Researcher: The target is a CoA-binding protein from Bacteroidota, possibly just one domain of it, and the binder is a nanobody.

Target: MNKMTNKVTLVVGASINEIRYSNMAVKLLTNYGHSVYAYAVKIGKIDNIEIMTQWPANGSIDTVTMYVGVQRQFDLYDKIIELKPRRIIFNPGTENTELANILISENIEVVINCSLVMLRGGIY

Starting nanobody: QVQLQESGGGLVQAGGSLRLSCAASGSIPSNAFVGWYRQAPGKQREFVAISLGVVSNYAGSVKGRFTISRDNAKNTVYLQMNSLEPEDTAVYYCNVDILLKEYWGQGTQVTVSA

Here is the predicted structure of the unmutated complex.
């Protein structure tokens, strides 16, 4: 009856460090059947997912899940707007009112939550 | 390697309250999921509550009535259950997930009489 809904996700601030929430997010998203793009300033690999330093193609991403702080987000404003995701999730510690207001004005849904909790709770 | 033991279940009248406790045999890291699930007779185990850091999420049927919390000093997870209804009758299981490895308790019975 129900088919798995793939919400193609960009993890911004992915890390190879297994204790980091962004590492757990890449793994859990994959386990739940979502296509995952992992982005960071350093290349690496989490299971079968390559961490890329290149931004993904416009229109290819449903959800952006943010794991970098406000200062690192400044360089991403235009990139996120041009990417045109359906939504962005600001995980704890990444909340950015300025970017959130800009993205709302661009018709991008802004979610202030925790992607990991949303996944485990069935509301992703 | 982590063992979980629930307590605090029992029989309570509808409208009443119970507080479930889940004692862990070791330290629960701050980046661990802590959660509660329940299973009524003849039904599948269902999600009740989950917490990671300062964020919590609840099943719709318990939101506003149940609260998950933890005491890091005591390595204990709690479920405060208020305004209990007969439909809340179930075995309640504690769940802890450390680095995506799940640990489960043996469960505690909660029975809510009309």
């Amino acid at each position: 009856m129900n088919k798995m809904t793939n919400k193609v996700t960009l993890v911004v601030g992915a890390s190879i460090n297994e204790i980091r929430y962004s590492n757990m997010a890449v793994k859990l998203l994959t386990n739940y059947g979502h296509s995952v793009y992992a982005y960071a300033v350093k290349i690496g690999k989490i299971d079968n997912i390559e961490i890329m330093t290149q931004w993904p193609a416009n229109g290819s991403i449903d959800t952006v899940t943010m794991y970098v702080g406000v200062q690192r987000q400044f360089d991403l404003y235009d990139k996120i707007i041009e990417l045109k995701p359906r939504r962005i999730i600001f995980n704890p510690g990444t909340e950015n009112t300025e970017l959130a207001n800009i993205l709302i004005s661009e018709n991008i849904e802004v979610v202030i939550n925790c992607s990991l909790v949303m996944l485990r709770g069935g509301i992703y | 390697q982590v063992q979980l033991q629930e307590s605090g279940g029992g029989l309570v009248q509808a409208g009443g309250s119970l507080r479930l406790s889940c004692a862990a045999s070791g330290s629960i890291p701050s980046n661990a999921f802590v959660g509660w699930y329940r299973q009524a007779p003849g039904k599948q185990r269902e999600f009740v509550a989950i917490s990671l850091g300062v964020v919590s999420n609840y099943a719709g049927s318990v939101k506003g009535r149940f609260t998950i919390s933890r005491d890091n000093a005591k390595n204990t997870v709690y479920l405060q259950m208020n305004s209990l209804e007969p439909e809340d009758t179930a075995v309640y299981y504690c769940n802890v997930d450390i680095l995506l490895k799940e640990y489960w308790g043996q469960g505690t019975q909660v029975t809510v009489s009309a």

Where is the site?

Modeller: It spans the target's helical residues Y21, M24, K27, L28, L116, V117, R120 and G121, plus loop residues including I19, C114 and I123. Numbering runs straight along each chain, without an antibody scheme. Every structure and binding effect here is a computed prediction, not a measurement.

Researcher: What do N to I at position 57 and N to Q at position 95 do together?

Modeller: They are expected to enhance affinity, and this variant becomes the running best. In CDR2, N57 only grazes the target, whereas I57 packs against its V117 and G121. In CDR3, Q95 loses the hydrogen bond N95 makes to target R120. The added nonpolar contact may outweigh that loss, but neither edit is tested alone.

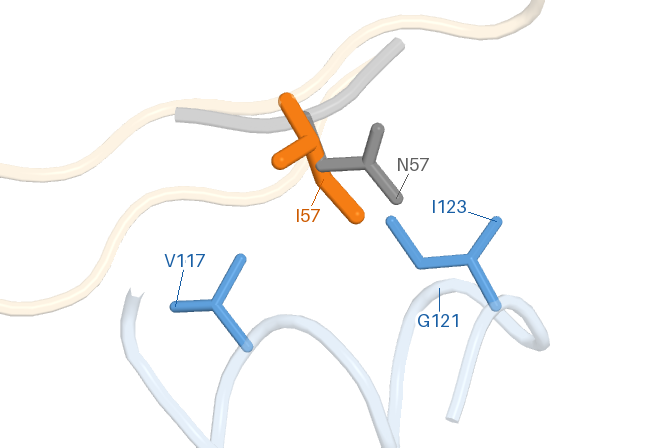
N to I at position 57 beside target V117, G121 and I123, with the old side chain gray, the new orange and the target's residues blue. In every panel, a dashed line is a polar contact in that particular model; a bond that most other predictions lack is treated as absent in the text.

Researcher: And L to E at position 99, in CDR3?

Modeller: That is predicted to impair binding severely. L99 rests against target I19, and with glutamate the model finds no reliable pose. A charge probably suits this hydrophobic contact poorly.

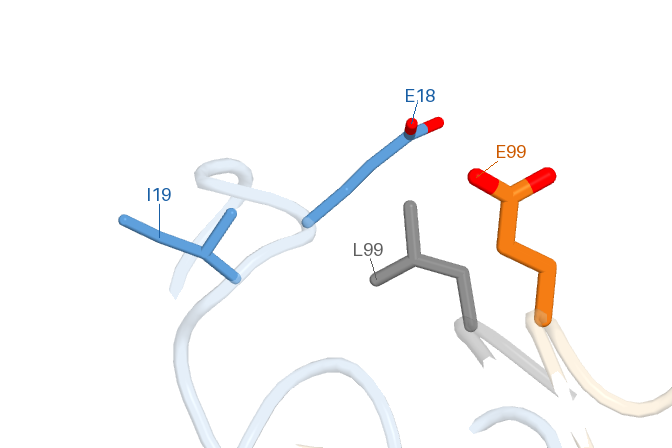
L to E at position 99, with target E18 and I19.

Researcher: What about I to R at position 57?

Modeller: The variant is far less likely to bind, by the model. Arginine keeps contact with target V117 and exchanges G121 for I123, but plausibly brings an unpartnered charge to a nonpolar patch.

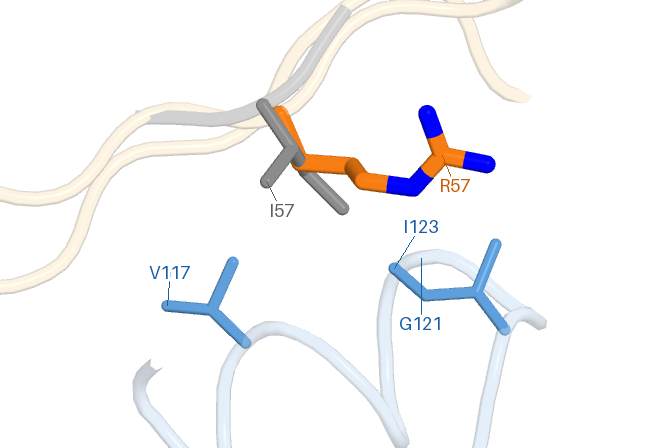
I to R at position 57, with target V117, G121 and I123.

Researcher: How does L to P at position 52 fare?

Modeller: It is predicted to destabilize the complex greatly. L52, in CDR2, lies against target Y21, L116 and V117, while the proline variant has no dependable placement. Proline lacks leucine's reach and may also distort the loop.

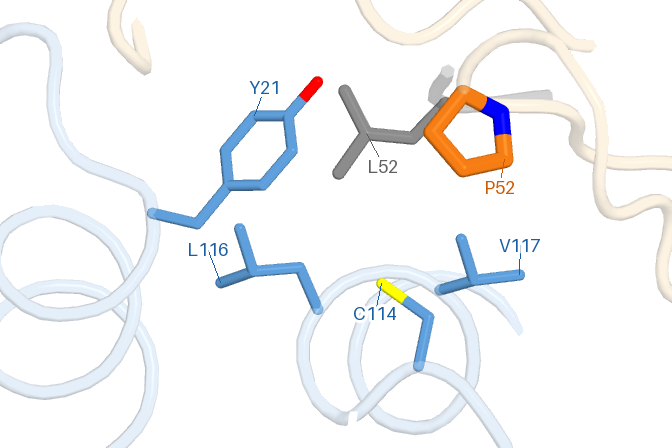
L to P at position 52, with target Y21, C114, L116 and V117.

Researcher: And L to A at position 99?

Modeller: The edit is expected to reduce affinity. Alanine makes no lasting target contact, so it seems too short to reach I19 as leucine does.

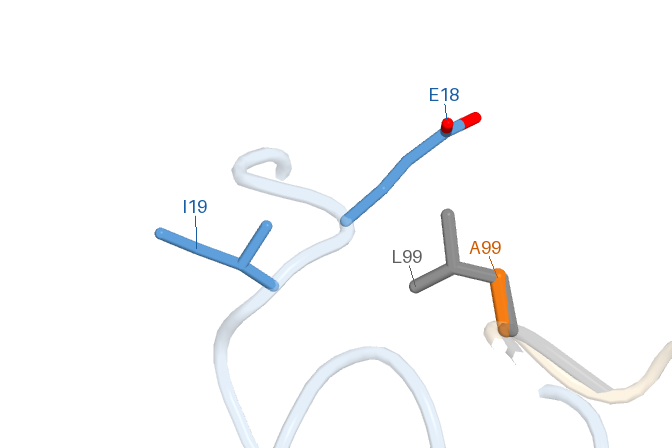
L to A at position 99, with target E18 and I19.

Researcher: What happens with N to L at position 31, in CDR1?

Modeller: It is predicted to impair binding. The binder's N31 hydrogen-bonds to the backbone of target I19 and touches Y21. Leucine packs against I19, Y21 and M24 but cannot form that bond, which apparently matters more than the added packing.

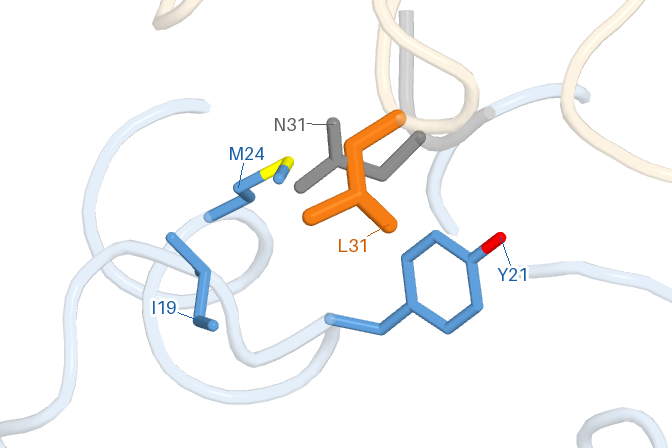
N to L at position 31, with target I19, Y21 and M24.

Researcher: And F to L at position 33, also in CDR1?

Modeller: This is predicted to stabilize the complex, making it the new running best. Leucine keeps phenylalanine's contacts with target L116 and R120 but gives up V117, as does the binder's L52. Meanwhile, binder N31 gains contact with target M24, I57 with I123, and E102 packs against R120. The smaller side chain may let its neighbours settle more closely.

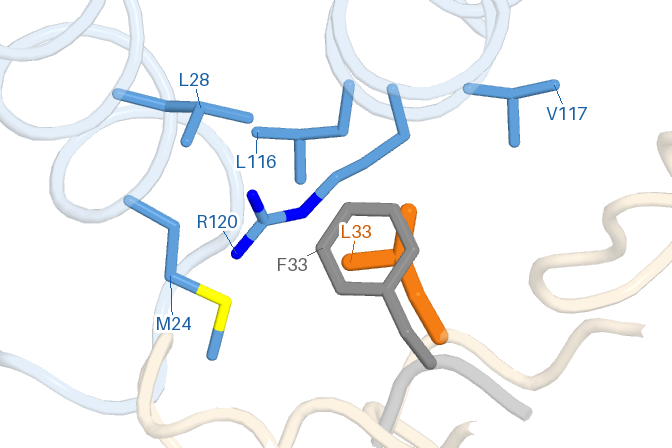
F to L at position 33, with target M24, L28, L116, V117 and R120.

Researcher: What does L to F at position 100 do?

Modeller: It is expected to reduce affinity sharply. L100, in CDR3, sits against target M24, K27 and L28, and phenylalanine loses M24. A rigid ring probably fits this helix surface less well.

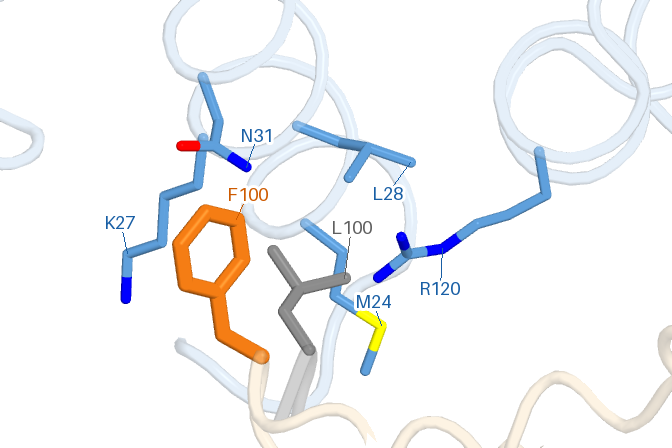
L to F at position 100, with target M24, K27, L28, N31 and R120.

Researcher: And L to Y at both positions 52 and 100?

Modeller: By the model, binding becomes much less likely. No credible pose emerges to replace the leucines' contacts with target Y21 and L116, and with M24, K27 and L28, respectively. The rings may be too bulky, though the two effects cannot be separated.

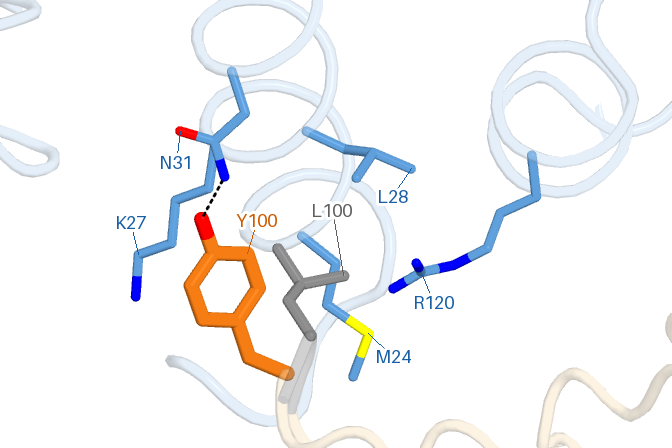
L to Y at position 100, with target M24, K27, L28, N31 and R120.

Researcher: How about L to W at position 33 with L to I at position 100?

Modeller: The pair is predicted to impair binding heavily. Both positions keep their target partners, W33 adds L28, and the binder's L52 regains V117. Those contacts do not explain the decline, and either edit could be responsible.

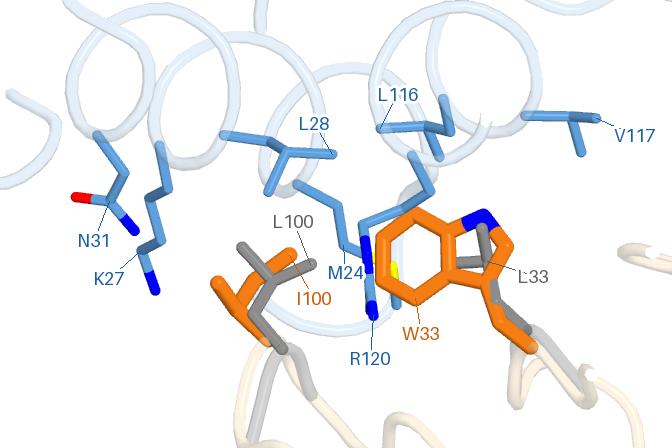
L to W at position 33 and L to I at position 100, with target residues including M24, L28, L116 and R120.

Researcher: And L to G at position 33 with V to G at position 55?

Modeller: A large drop in affinity is expected. L33 covers target L116 and R120, and V55, in CDR2, covers C114 and V117. With both side chains gone, the model cannot place the binder reliably. Lost packing or looser loops, at either position, could account for it.

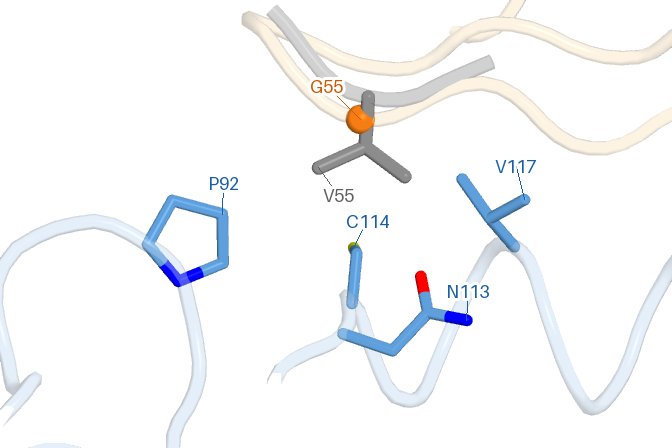
V to G at position 55, with target P92, N113, C114 and V117.

Researcher: What does N to L at position 31 do now that L33 is present?

Modeller: It is again predicted to impair binding. Leucine touches only target Y21, losing both the M24 contact and the bond to I19's backbone. That bond disappears in both backgrounds, making its loss the likely cause.

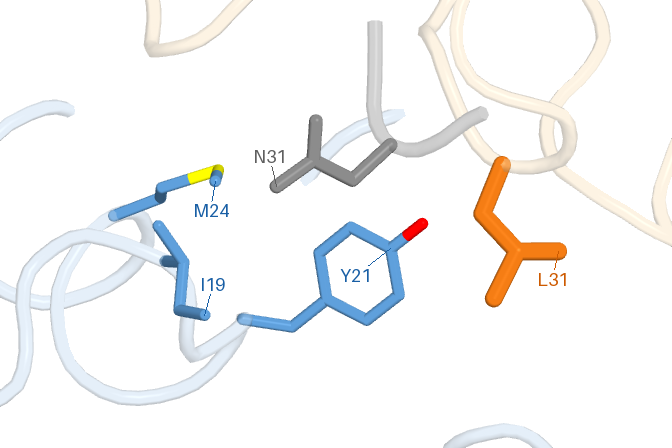
N to L at position 31, with target I19, Y21 and M24.

Researcher: And S to W at position 30, in CDR1?

Modeller: Predicted binding is essentially unchanged, so the running best keeps serine. Tryptophan packs against target Y21, which serine only brushes, but the extra contact brings no evident benefit.

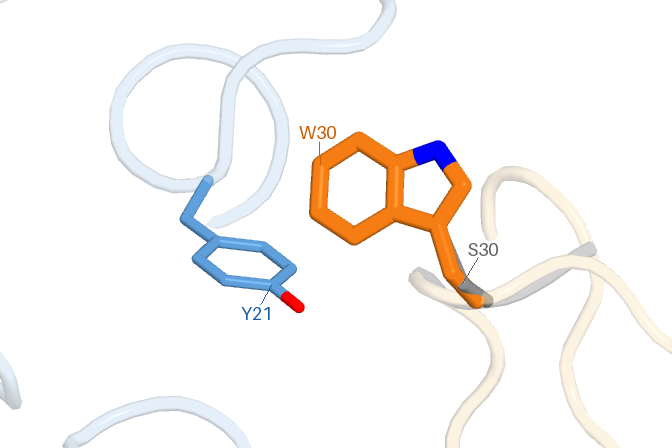
S to W at position 30, with target Y21.

Researcher: What about I to T at position 57?

Modeller: That is predicted to destabilize the complex. I57 now spans target V117 and I123, whereas threonine reaches only V117. Being smaller and more polar, it probably covers the patch less well.

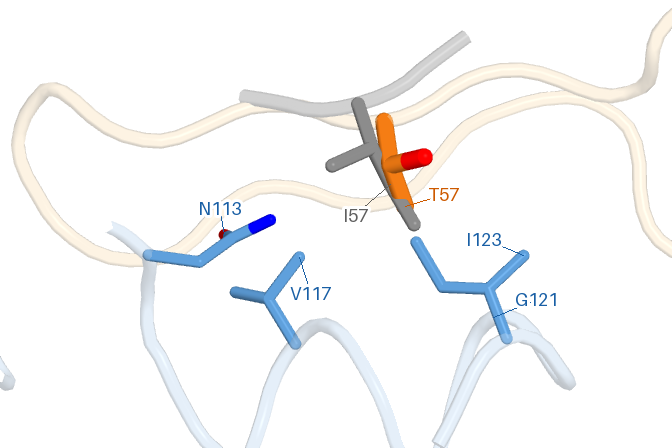
I to T at position 57, with target N113, V117, G121 and I123.

Researcher: And V to S at position 54, in CDR2?

Modeller: Affinity is expected to stay about level, and the edit is not kept. Valine hardly meets target P92 and serine has no consistent contact, so little seems to be at stake.

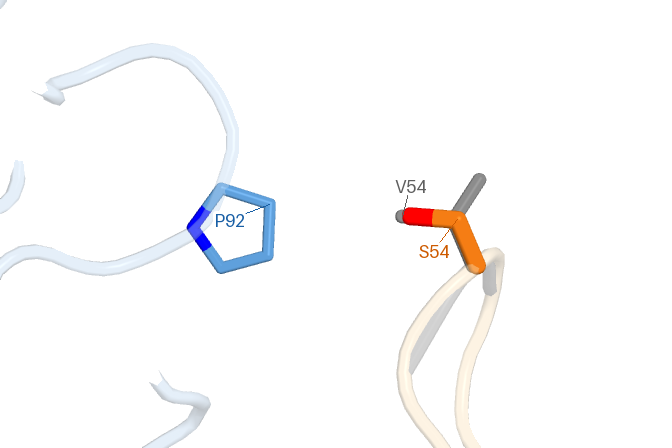
V to S at position 54, with target P92.

Researcher: How does I to D at position 57 compare?

Modeller: The variant is much less likely to bind, by the model. Aspartate only skims target V117 and I123, where isoleucine packs. As with arginine, charge seems ill suited here.

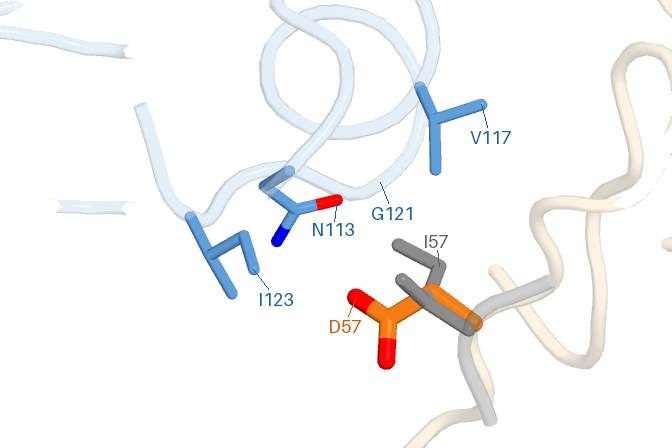
I to D at position 57, with target N113, V117, G121 and I123.

Researcher: And L to D at position 33?

Modeller: It is predicted to destabilize the complex severely. Leucine's packing against target L116 and R120 gives way to no trustworthy pose. Aspartate could in principle pair with R120, but burying it beside L116, with binder D97 and E102 already engaging that arginine, is probably costly.

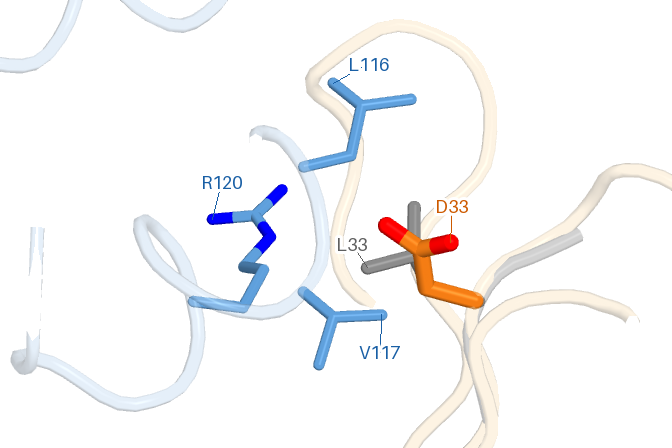
L to D at position 33, laid onto the earlier design's pose, with target L116, V117 and R120.

Researcher: Which design comes out best overall?

Modeller: The one carrying N to I at position 57, N to Q at position 95 and F to L at position 33. It is expected to enhance affinity greatly over the start, with moderate confidence in the modelled interface.

Final nanobody: QVQLQESGGGLVQAGGSLRLSCAASGSIPSNALVGWYRQAPGKQREFVAISLGVVSIYAGSVKGRFTISRDNAKNTVYLQMNSLEPEDTAVYYCQVDILLKEYWGQGTQVTVSA

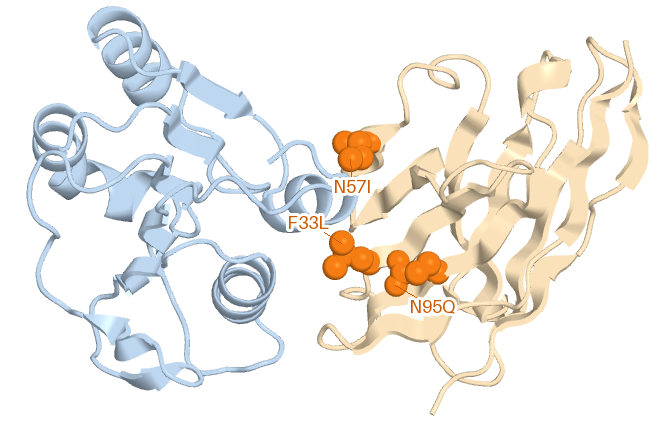
The whole final complex, with the target pale blue, the binder pale orange and side chains differing from the start as orange spheres.

Researcher: So what does this target want from a binder?

Modeller: The predictions favor medium-sized aliphatic side chains at the main contacts: binder L33 against target L116 and R120, L52 against Y21 and L116, I57 against V117 and I123, L99 against I19, and L100 against M24, K27 and L28. They also favor asparagine at binder position 31 for its hydrogen bond to the target backbone.

Binder D97 and E102 form salt bridges with target R120, and F47, I50 and V55 add packing, though none of these is varied alone. Positions 30 and 54 tolerate the edits tried.

The predictions argue against charge at binder positions 33, 57 and 99, threonine at 57, alanine at 99, proline at 52 and phenylalanine at 100. Larger side chains and extra contacts do not by themselves improve predicted binding.